# Nanobody substitutions at a site on an Arthrobacter META domain

The site on this META domain-containing protein from Arthrobacter poses a mixed chemical problem. Its strands present hydrophobic side chains beside a lysine, while the flanking loops offer glutamates and a glycine-rich stretch of exposed backbone. A binder has to cover the greasy surface and still satisfy the polar groups it buries.

Target sequence: MRTRFTFLALALLLGAAACAADPGGSGSPASPDDSGSGGPSPSSSAAGSAAGTWGNPENTREPSLELHEDGRLTGTDGCNRLMGQWALEEGKVIFKEVAMTMMACPDVDQWLASAVSAVPAADTLLVYDGAGNEIGTLTR

Starting nanobody (VHH): QVQLQESGGGLVQAGGSLRLSCAVSGITSSDYVMYWYRQAPGKQRELVAIISSDGSTNYADSAKGRFTISRDNTKNTVYLQMDNLKPEDTAVYYCNAFRDYDDYWGQGTQVTVSS

Co-folded model of the target and the binder:
Amino acid sequence: MRTRFTFLALALLLGAAACAADPGGSGSPASPDDSGSGGPSPSSSAAGSAAGTWGNPENTREPSLELHEDGRLTGTDGCNRLMGQWALEEGKVIFKEVAMTMMACPDVDQWLASAVSAVPAADTLLVYDGAGNEIGTLTR
Amino acid sequence: QVQLQESGGGLVQAGGSLRLSCAVSGITSSDYVMYWYRQAPGKQRELVAIISSDGSTNYADSAKGRFTISRDNTKNTVYLQMDNLKPEDTAVYYCNAFRDYDDYWGQGTQVTVSS
């Protein structure tokens, strides 16, 4: 179990309190007992290189993902921008803390917005929702 | 308590066939993405086949055309039919159920293909 640091910060509150920013970074430290120190670097797995661009980001009306080597995720579901994190676990890409903008696009199938995990298979990324349905694919 | 129990492994000559079964209890297998993985001695565990909750299937290149994943929802069991087996298919084969960060593994069944 991660250690939770409760820092008593003397907060000088100045004015605008519009920040409900939790530092919701994963892993506040200490975390962890289970993946804490000695953190695993991403290593070669079944895909070897899940990092990179999936889909065609030049076509902003279609879904695409950029899986950055530092674990950041950016992209679009064809309507809204996506941002978050990813990790490779036993050959599965796991999407974490994904946030998106909130536009309405009635003519766009925003299936990528439901993504929870994916599996790289050759030059195709097979994408699954939280119920285990294959909801789409992206090519590179 | 969730259990995935593989069976059907064994020794077979090259060119032969085996059918692996993964009996699932404690969860409904059709609510999960079900995987077969394998691990040969000294190698990393690798994906073999996938069947999603909606029944879509996908295969690693090494398995395409020789292996077939299927599911029988009335028995809550996932199968891997392995045909035209080769010595390089020798490995421990694992069943895996994954959904929304639920990640369950079986204990594995040994497949040995002799030349």
């Amino acid at each position: 179990m991660r250690t939770r640091f409760t820092f008593l910060a003397l907060a000088l509150l100045l004015g605008a309190a519009a920040c409900a920013a939790d530092p919701g970074g994963s892993g506040s430290p200490a975390s962890p007992d289970d993946s804490g120190s000695g953190g695993p670097s991403p290593s070669s797995s079944a895909a070897g290189s899940a990092a990179g661009t999936w889909g065609n980001p030049e076509n902003t009306r279609e879904p695409s993902l950029e899986l950055h080597e530092d674990g950041r995720l950016t992209g679009t579901d064809g309507c809204n921008r996506l941002m978050g994190q990813w990790a490779l676990e036993e050959g599965k890409v796991i999407f974490k803390e994904v946030a998106m903008t909130m536009m309405a696009c009635p003519d766009v199938d925003q299936w990528l917005a439901s993504a929870v995990s994916a599996v790289p298979a050759a030059d195709t990324l097979l994408v699954y929702d939280g119920a285990g349905n294959e909801i789409g694919t992206l090519t590179r | 308590q969730v259990q995935l129990q593989e069976s059907g492994g064994g020794l077979v000559q090259a060119g032969g066939s085996l059918r692996l079964s993964c009996a699932v209890s404690g969860i409904t297998s059709s609510d999960y993405v079900m995987y077969w993985y394998r691990q040969a001695p000294g190698k990393q565990r690798e994906l073999v086949a996938i069947i999603s909750s909606d029944g879509s299937t996908n295969y690693a290149d090494s398995a395409k055309g020789r292996f077939t994943i299927s599911r029988d929802n009335t028995k809550n069991t996932v199968y891997l039919q392995m045909d035209n087996l080769k010595p390089e298919d020798t490995a421990v084969y694992y069943c895996n159920a994954f959904r929304d960060y639920d990640d369950y593994w079986g204990q594995g069944t040994q497949v040995t293909v002799s030349s």

All structures and outcomes here are computed predictions, untested by experiment. Numbering runs sequentially along each chain and follows no antibody scheme. Each step makes substitutions in the baseline, the best binder so far.

Step 1. Asn58His + Phe98Met + Asp100Gly + Asp103Gly alters CDR2 and CDR3. Binder Asn58 lies against target Leu126 and hydrogen-bonds to Glu134, Phe98 covers target Lys92 and Ile94, Asp100 meets target Gly130, and Asp103 grazes Lys92. Judged against the baseline, the set is predicted to improve binding, and it is kept. His58 retains the old contacts and adds packing on Glu134, Met98 covers the same pair, Gly100 makes a backbone-to-backbone hydrogen bond with Gly130, and Gly103 has no lasting partner. Target Glu90 gains a hydrogen bond from binder Trp105 but loses one from Tyr37 and its salt bridge with Arg45. Glycine may let CDR3 approach more closely, though no single substitution can take the credit.

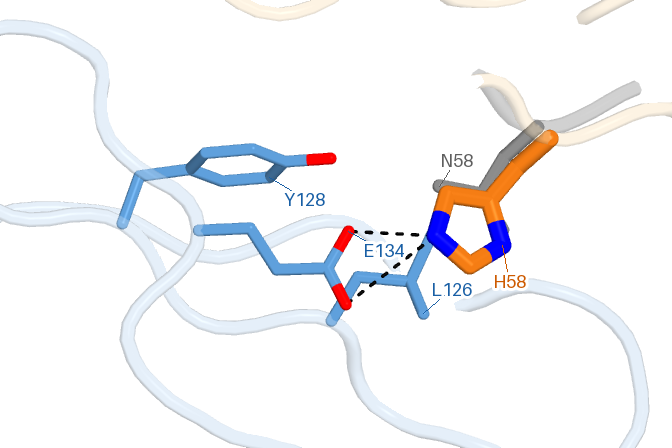
Asn58His, with the old side chain gray, the new one orange, and target Leu126, Tyr128 and Glu134 blue. Here and below, any dashes link polar atoms that lie close in one sampled model; a bond that most other predictions lack is treated as absent in the text.

Step 2. Ile50Tyr + Ser53Arg + Asp54Glu + Gly100Ala enlarges that glycine and three CDR2 residues. Ile50 rests on target Val119, Ser53 hydrogen-bonds to the target backbone at Ala131 and Gly132, and Asp54 brushes target Asn133 and Glu134. The combination seems to hurt predicted binding badly and is dropped. No reliable complex emerges, so I can only infer that arginine or tyrosine crowds a close fit.

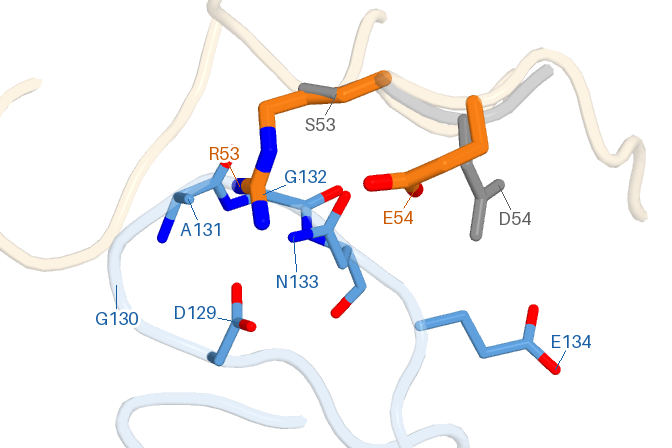
Ser53Arg + Asp54Glu laid onto the earlier pose, beside the target stretch from Asp129 to Glu134.

Step 3. Val33Ile + Ser53Ile + Met98Asp + Gly100Glu involves all three CDRs. Val33 sits against target Tyr128 and Gly132, Ser53 and Gly100 hold the target's glycine-rich loop, and Met98 covers target Lys92 and Ile94. The prediction is a large regression from the baseline, with no dependable binding mode. Isoleucine lacks serine's hydroxyl and aspartate puts charge beside Ile94, and either could be costly.

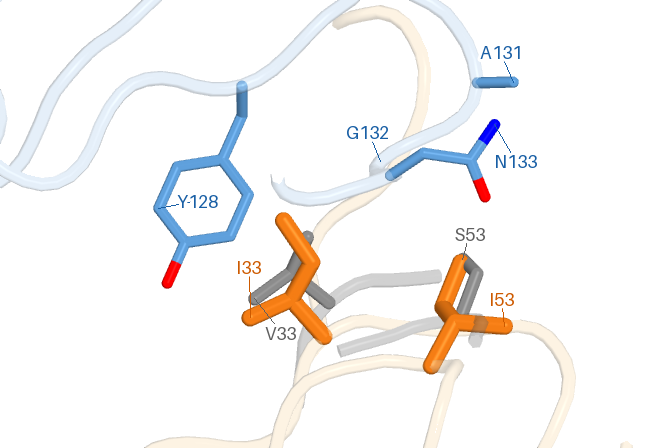
Ser53Ile + Val33Ile with target Tyr128, Ala131, Gly132 and Asn133.

Step 4. Val33Leu + Tyr35Val + Ser52Leu + Ser53Ile again changes the loop-facing Val33 and Ser53, along with Tyr35, which lies on target Lys92 and Val119, and Ser52, which skims target Tyr128, Gly132 and Glu134. Against the baseline, this confers greatly diminished predicted binding, and the binder's placement is uncertain. Added bulk may obstruct the loop, while valine may leave a gap where the ring was.

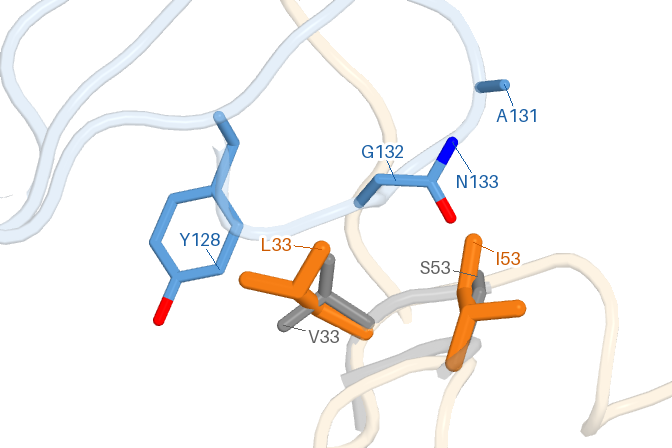
Ser53Ile + Val33Leu superposed on the earlier pose, with target Tyr128 and Ala131 to Asn133.

Step 5. Asp54Thr + Asn96Asp replaces a marginal CDR2 contact and the asparagine that hydrogen-bonds to target Lys92. The pair seems to hurt modelled binding severely, leaving no trustworthy contacts to inspect. One might expect a salt bridge to the lysine, but partly burying a carboxylate may cost more than it returns. Threonine could also disturb the CDR2 turn.

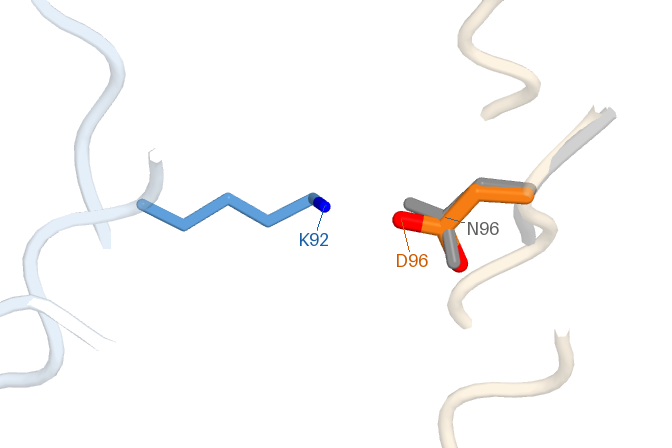
Asn96Asp laid onto the earlier pose, next to target Lys92.

Step 6. Met34Val changes a CDR1 residue that makes no consistent contact with the target. The result is a predicted improvement on the baseline and is carried forward. Val34 has no regular partner either, but binder Asp31 now meets target Ala131, Ser52 meets target Tyr128, and Tyr37 regains its bond to the target's Glu90 backbone. Binder His58 lets go of Glu134, and Arg99 of Ala131. Direct contacts do not explain the gain; this position usually faces the nanobody core, so valine may subtly reseat CDR1.

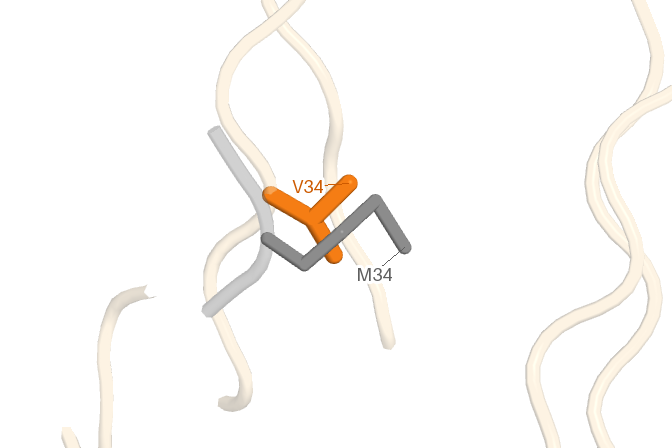
Met34Val, with no target residue near enough to draw.

Step 7. Met98Trp + Gly100Ile adds bulk to CDR3, where Met98 touches target Lys92, Ile94 and Ser117, and Gly100 bonds to target Gly130. Relative to the baseline, binding is predicted to be much weaker, and no convincing arrangement is found. Since the starting design accommodates phenylalanine at 98, an aromatic ring as such is unlikely to be the trouble, but the larger indole or the branched isoleucine may not fit.

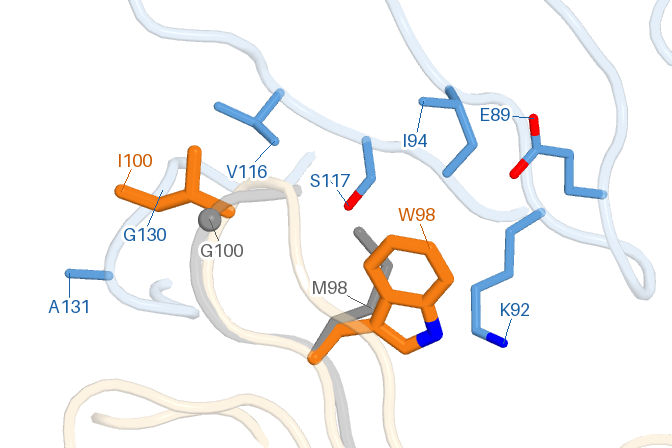
Met98Trp + Gly100Ile overlaid on the earlier pose, with target Lys92, Ile94, Ser117 and Gly130.

Step 8. Tyr101Phe removes the hydroxyl from a residue that lies on target Ile94 and Val116 and hydrogen-bonds to the backbone of target Phe95. This seems to hurt predicted binding, and the baseline stays. Phe101 keeps the hydrophobic contacts but loses the hydrogen bond, which suggests that the hydroxyl helps fasten CDR3 to the strand.

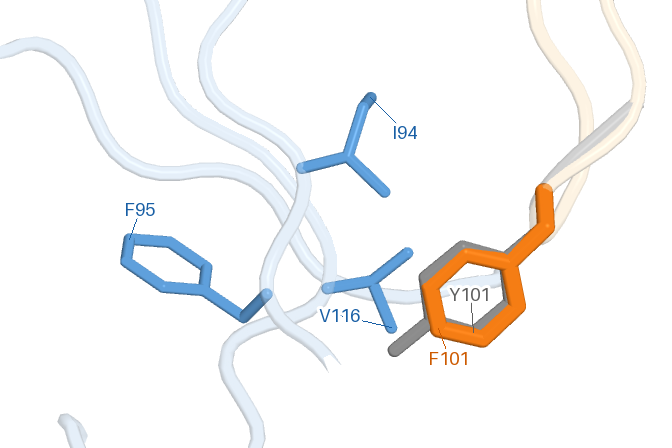
Tyr101Phe, with the old binder laid onto the new pose beside target Ile94, Phe95 and Val116.

Step 9. Asp31Glu + Ser53Val + Met98Asp + Gly100Asp changes Asp31, which touches target Ala131, and Ser53, whose hydrogen bonds now extend to target Asn133. It also replaces the CDR3 partners of target Ile94 and Gly130. The computed result is a steep regression from the baseline, without a settled complex. Aspartate at 100 is compatible with the starting interface, so I lean toward the lost serine hydroxyl or the charge at 98 as the cause.

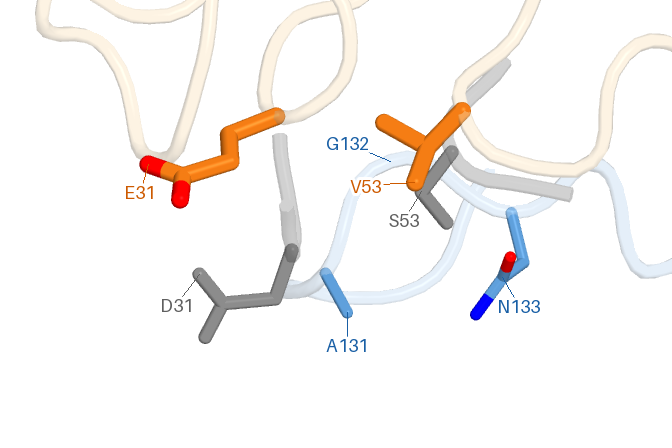
Ser53Val + Asp31Glu with target Ala131, Gly132 and Asn133.

Step 10. Tyr35His swaps the ring that lies against target Lys92. Judged against the baseline, this one substitution sharply diminishes predicted binding. The new contacts cannot be read reliably, but the smaller, more polar imidazole probably covers the lysine's aliphatic stem less well.

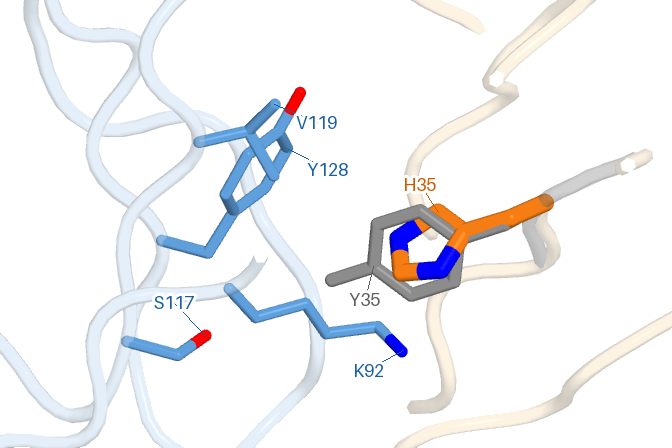
Tyr35His placed on the earlier pose, with target Lys92, Ser117, Val119 and Tyr128.

Step 11. Ile50Leu + Asp54Glu + Ser56Arg + Tyr101Val alters Ile50 on target Val119 and Tyr128, the peripheral Asp54, Ser56 beside target Glu134, and Tyr101 on target Ile94, Phe95 and Val116. The set seems very damaging to predicted binding, and the docking is unresolved. Valine gives up both the hydroxyl examined in step 8 and the ring, a plausible cause, although the CDR2 changes may contribute.

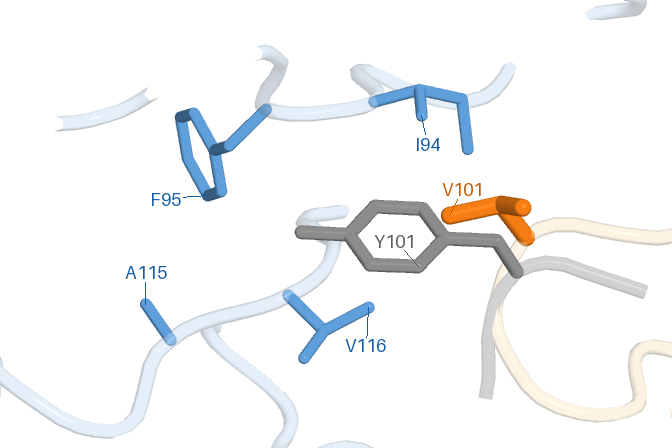
Tyr101Val with target Ile94, Phe95, Ala115 and Val116.

Step 12. Asp54Gly + Gly103Asp removes a side chain that only skims target Asn133 and Glu134, and restores aspartate where glycine has no stable contact. This is a predicted improvement on the baseline, and both are kept. Asp103 now forms a salt bridge with target Lys92, while Gly54 just brushes Asn133. Binder Ser56 gains a hydrogen bond to Glu134 and Tyr101 settles against target Phe95, while Tyr37 loses a bond to Lys92 and Ser52 leaves target Tyr128. The charge pair, a more relaxed CDR2 turn, or both may be responsible.

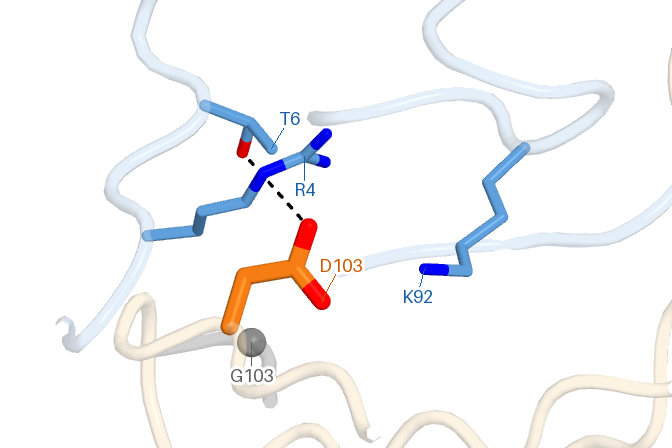
Gly103Asp with target Lys92, Arg4 and Thr6.

Step 13. Val33Phe + Ser56Tyr introduces rings where Val33 meets target Tyr128 and Gly132, and Ser56 bonds to target Glu134. Compared with the baseline, the pair confers far poorer modelled binding and no well-defined interface. Phenylalanine may overfill the valine's space, and tyrosine may carry its hydroxyl past the glutamate.

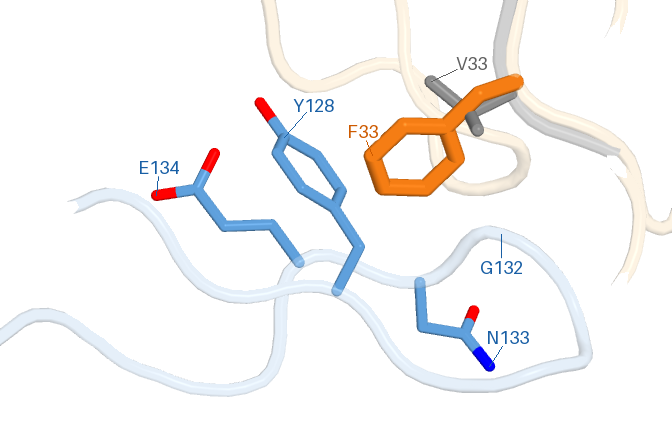
Val33Phe laid onto the earlier pose, with target Tyr128 and Gly132 to Glu134.

Step 14. Gly100Ile changes only the residue whose backbone pairs with target Gly130. It seems to hurt predicted binding greatly, and the binder finds no consistent seat. A beta-branched side chain probably hinders the close approach or backbone shape that this bond needs, which could by itself account for step 7.

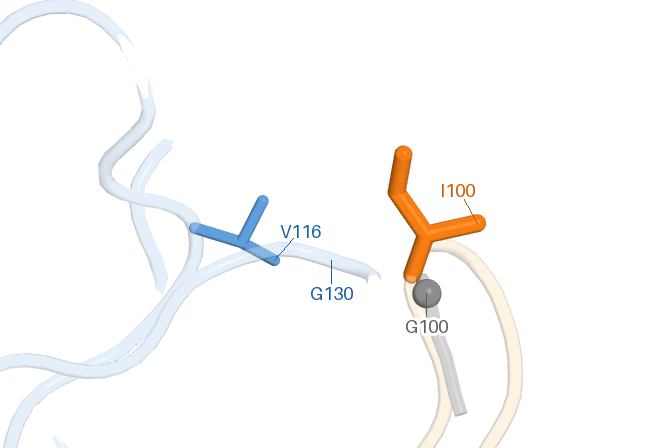
Gly100Ile with target Val116 and Gly130.

Step 15. Val33Ser + Met98Val shrinks two hydrophobic residues, Val33 on target Tyr128 and Gly132, and Met98 on target Ile94 and Ser117. The prediction is a large regression from the baseline, with the geometry left in doubt. Serine offers less nonpolar surface and valine less reach, so the interface is probably underpacked.

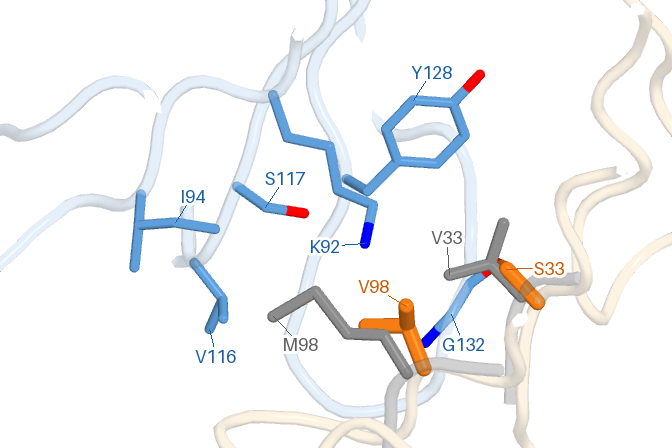
Met98Val + Val33Ser superposed on the earlier pose, with target Ile94, Ser117, Tyr128 and Gly132.

Step 16. Ser53Gln + Gly54Pro + Tyr101Phe + Tyr104Leu changes the serine bonded to target Ala131 through Asn133, its neighboring glycine, the tyrosine bonded to target Phe95, and Tyr104, which has no persistent contact. Together they seem to hurt computed binding heavily, and no credible complex results. Beyond the lost Tyr101 hydroxyl, glutamine may be too long for the serine's place and proline may distort the turn.

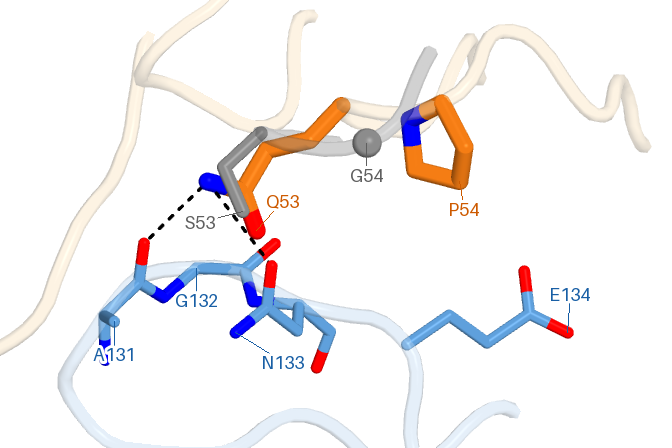
Ser53Gln + Gly54Pro with target Ala131 to Glu134.

The best design is that of step 12, predicted to bind far better than the start. It carries Met34Val + Asp54Gly + Asn58His + Phe98Met + Asp100Gly, with position 103 back at aspartate.

Final sequence: QVQLQESGGGLVQAGGSLRLSCAVSGITSSDYVVYWYRQAPGKQRELVAIISSGGSTHYADSAKGRFTISRDNTKNTVYLQMDNLKPEDTAVYYCNAMRGYDDYWGQGTQVTVSS

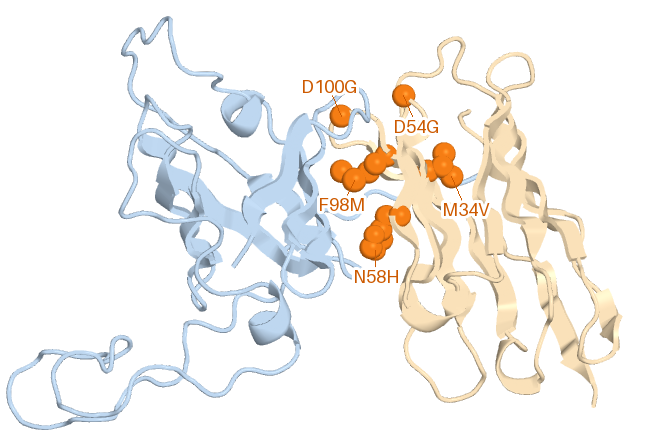
The whole final complex, with the target pale blue, the binder pale orange, and side chains that differ from the start as orange spheres.

The predictions favor a binder that meets the target's Gly130 to Asn133 loop with small residues: serine at 53 for hydrogen bonding and glycine at 100 for backbone pairing. Over the target's strands they favor medium-sized hydrophobic side chains, with binder Val33 and Ile50 on target Tyr128 and binder Met98 on target Ile94. Tyrosine is preferred at binder 35, for covering target Lys92, and at 101, where its hydroxyl reaches the target's Phe95 backbone. Binder Asn96 and Asp103 give the lysine a neutral and a charged partner, while Tyr37 and Trp105 hold target Glu90, and Ser56 holds target Glu134. Valine at binder 34 appears to help indirectly.

The clearest things to avoid, each tested alone, are histidine at 35, isoleucine at 100 and, less severely, phenylalanine at 101. The predictions also disfavor larger residues at 53, replacements for Val33, and aspartate at 96 or 98, though that evidence comes only from combined substitutions.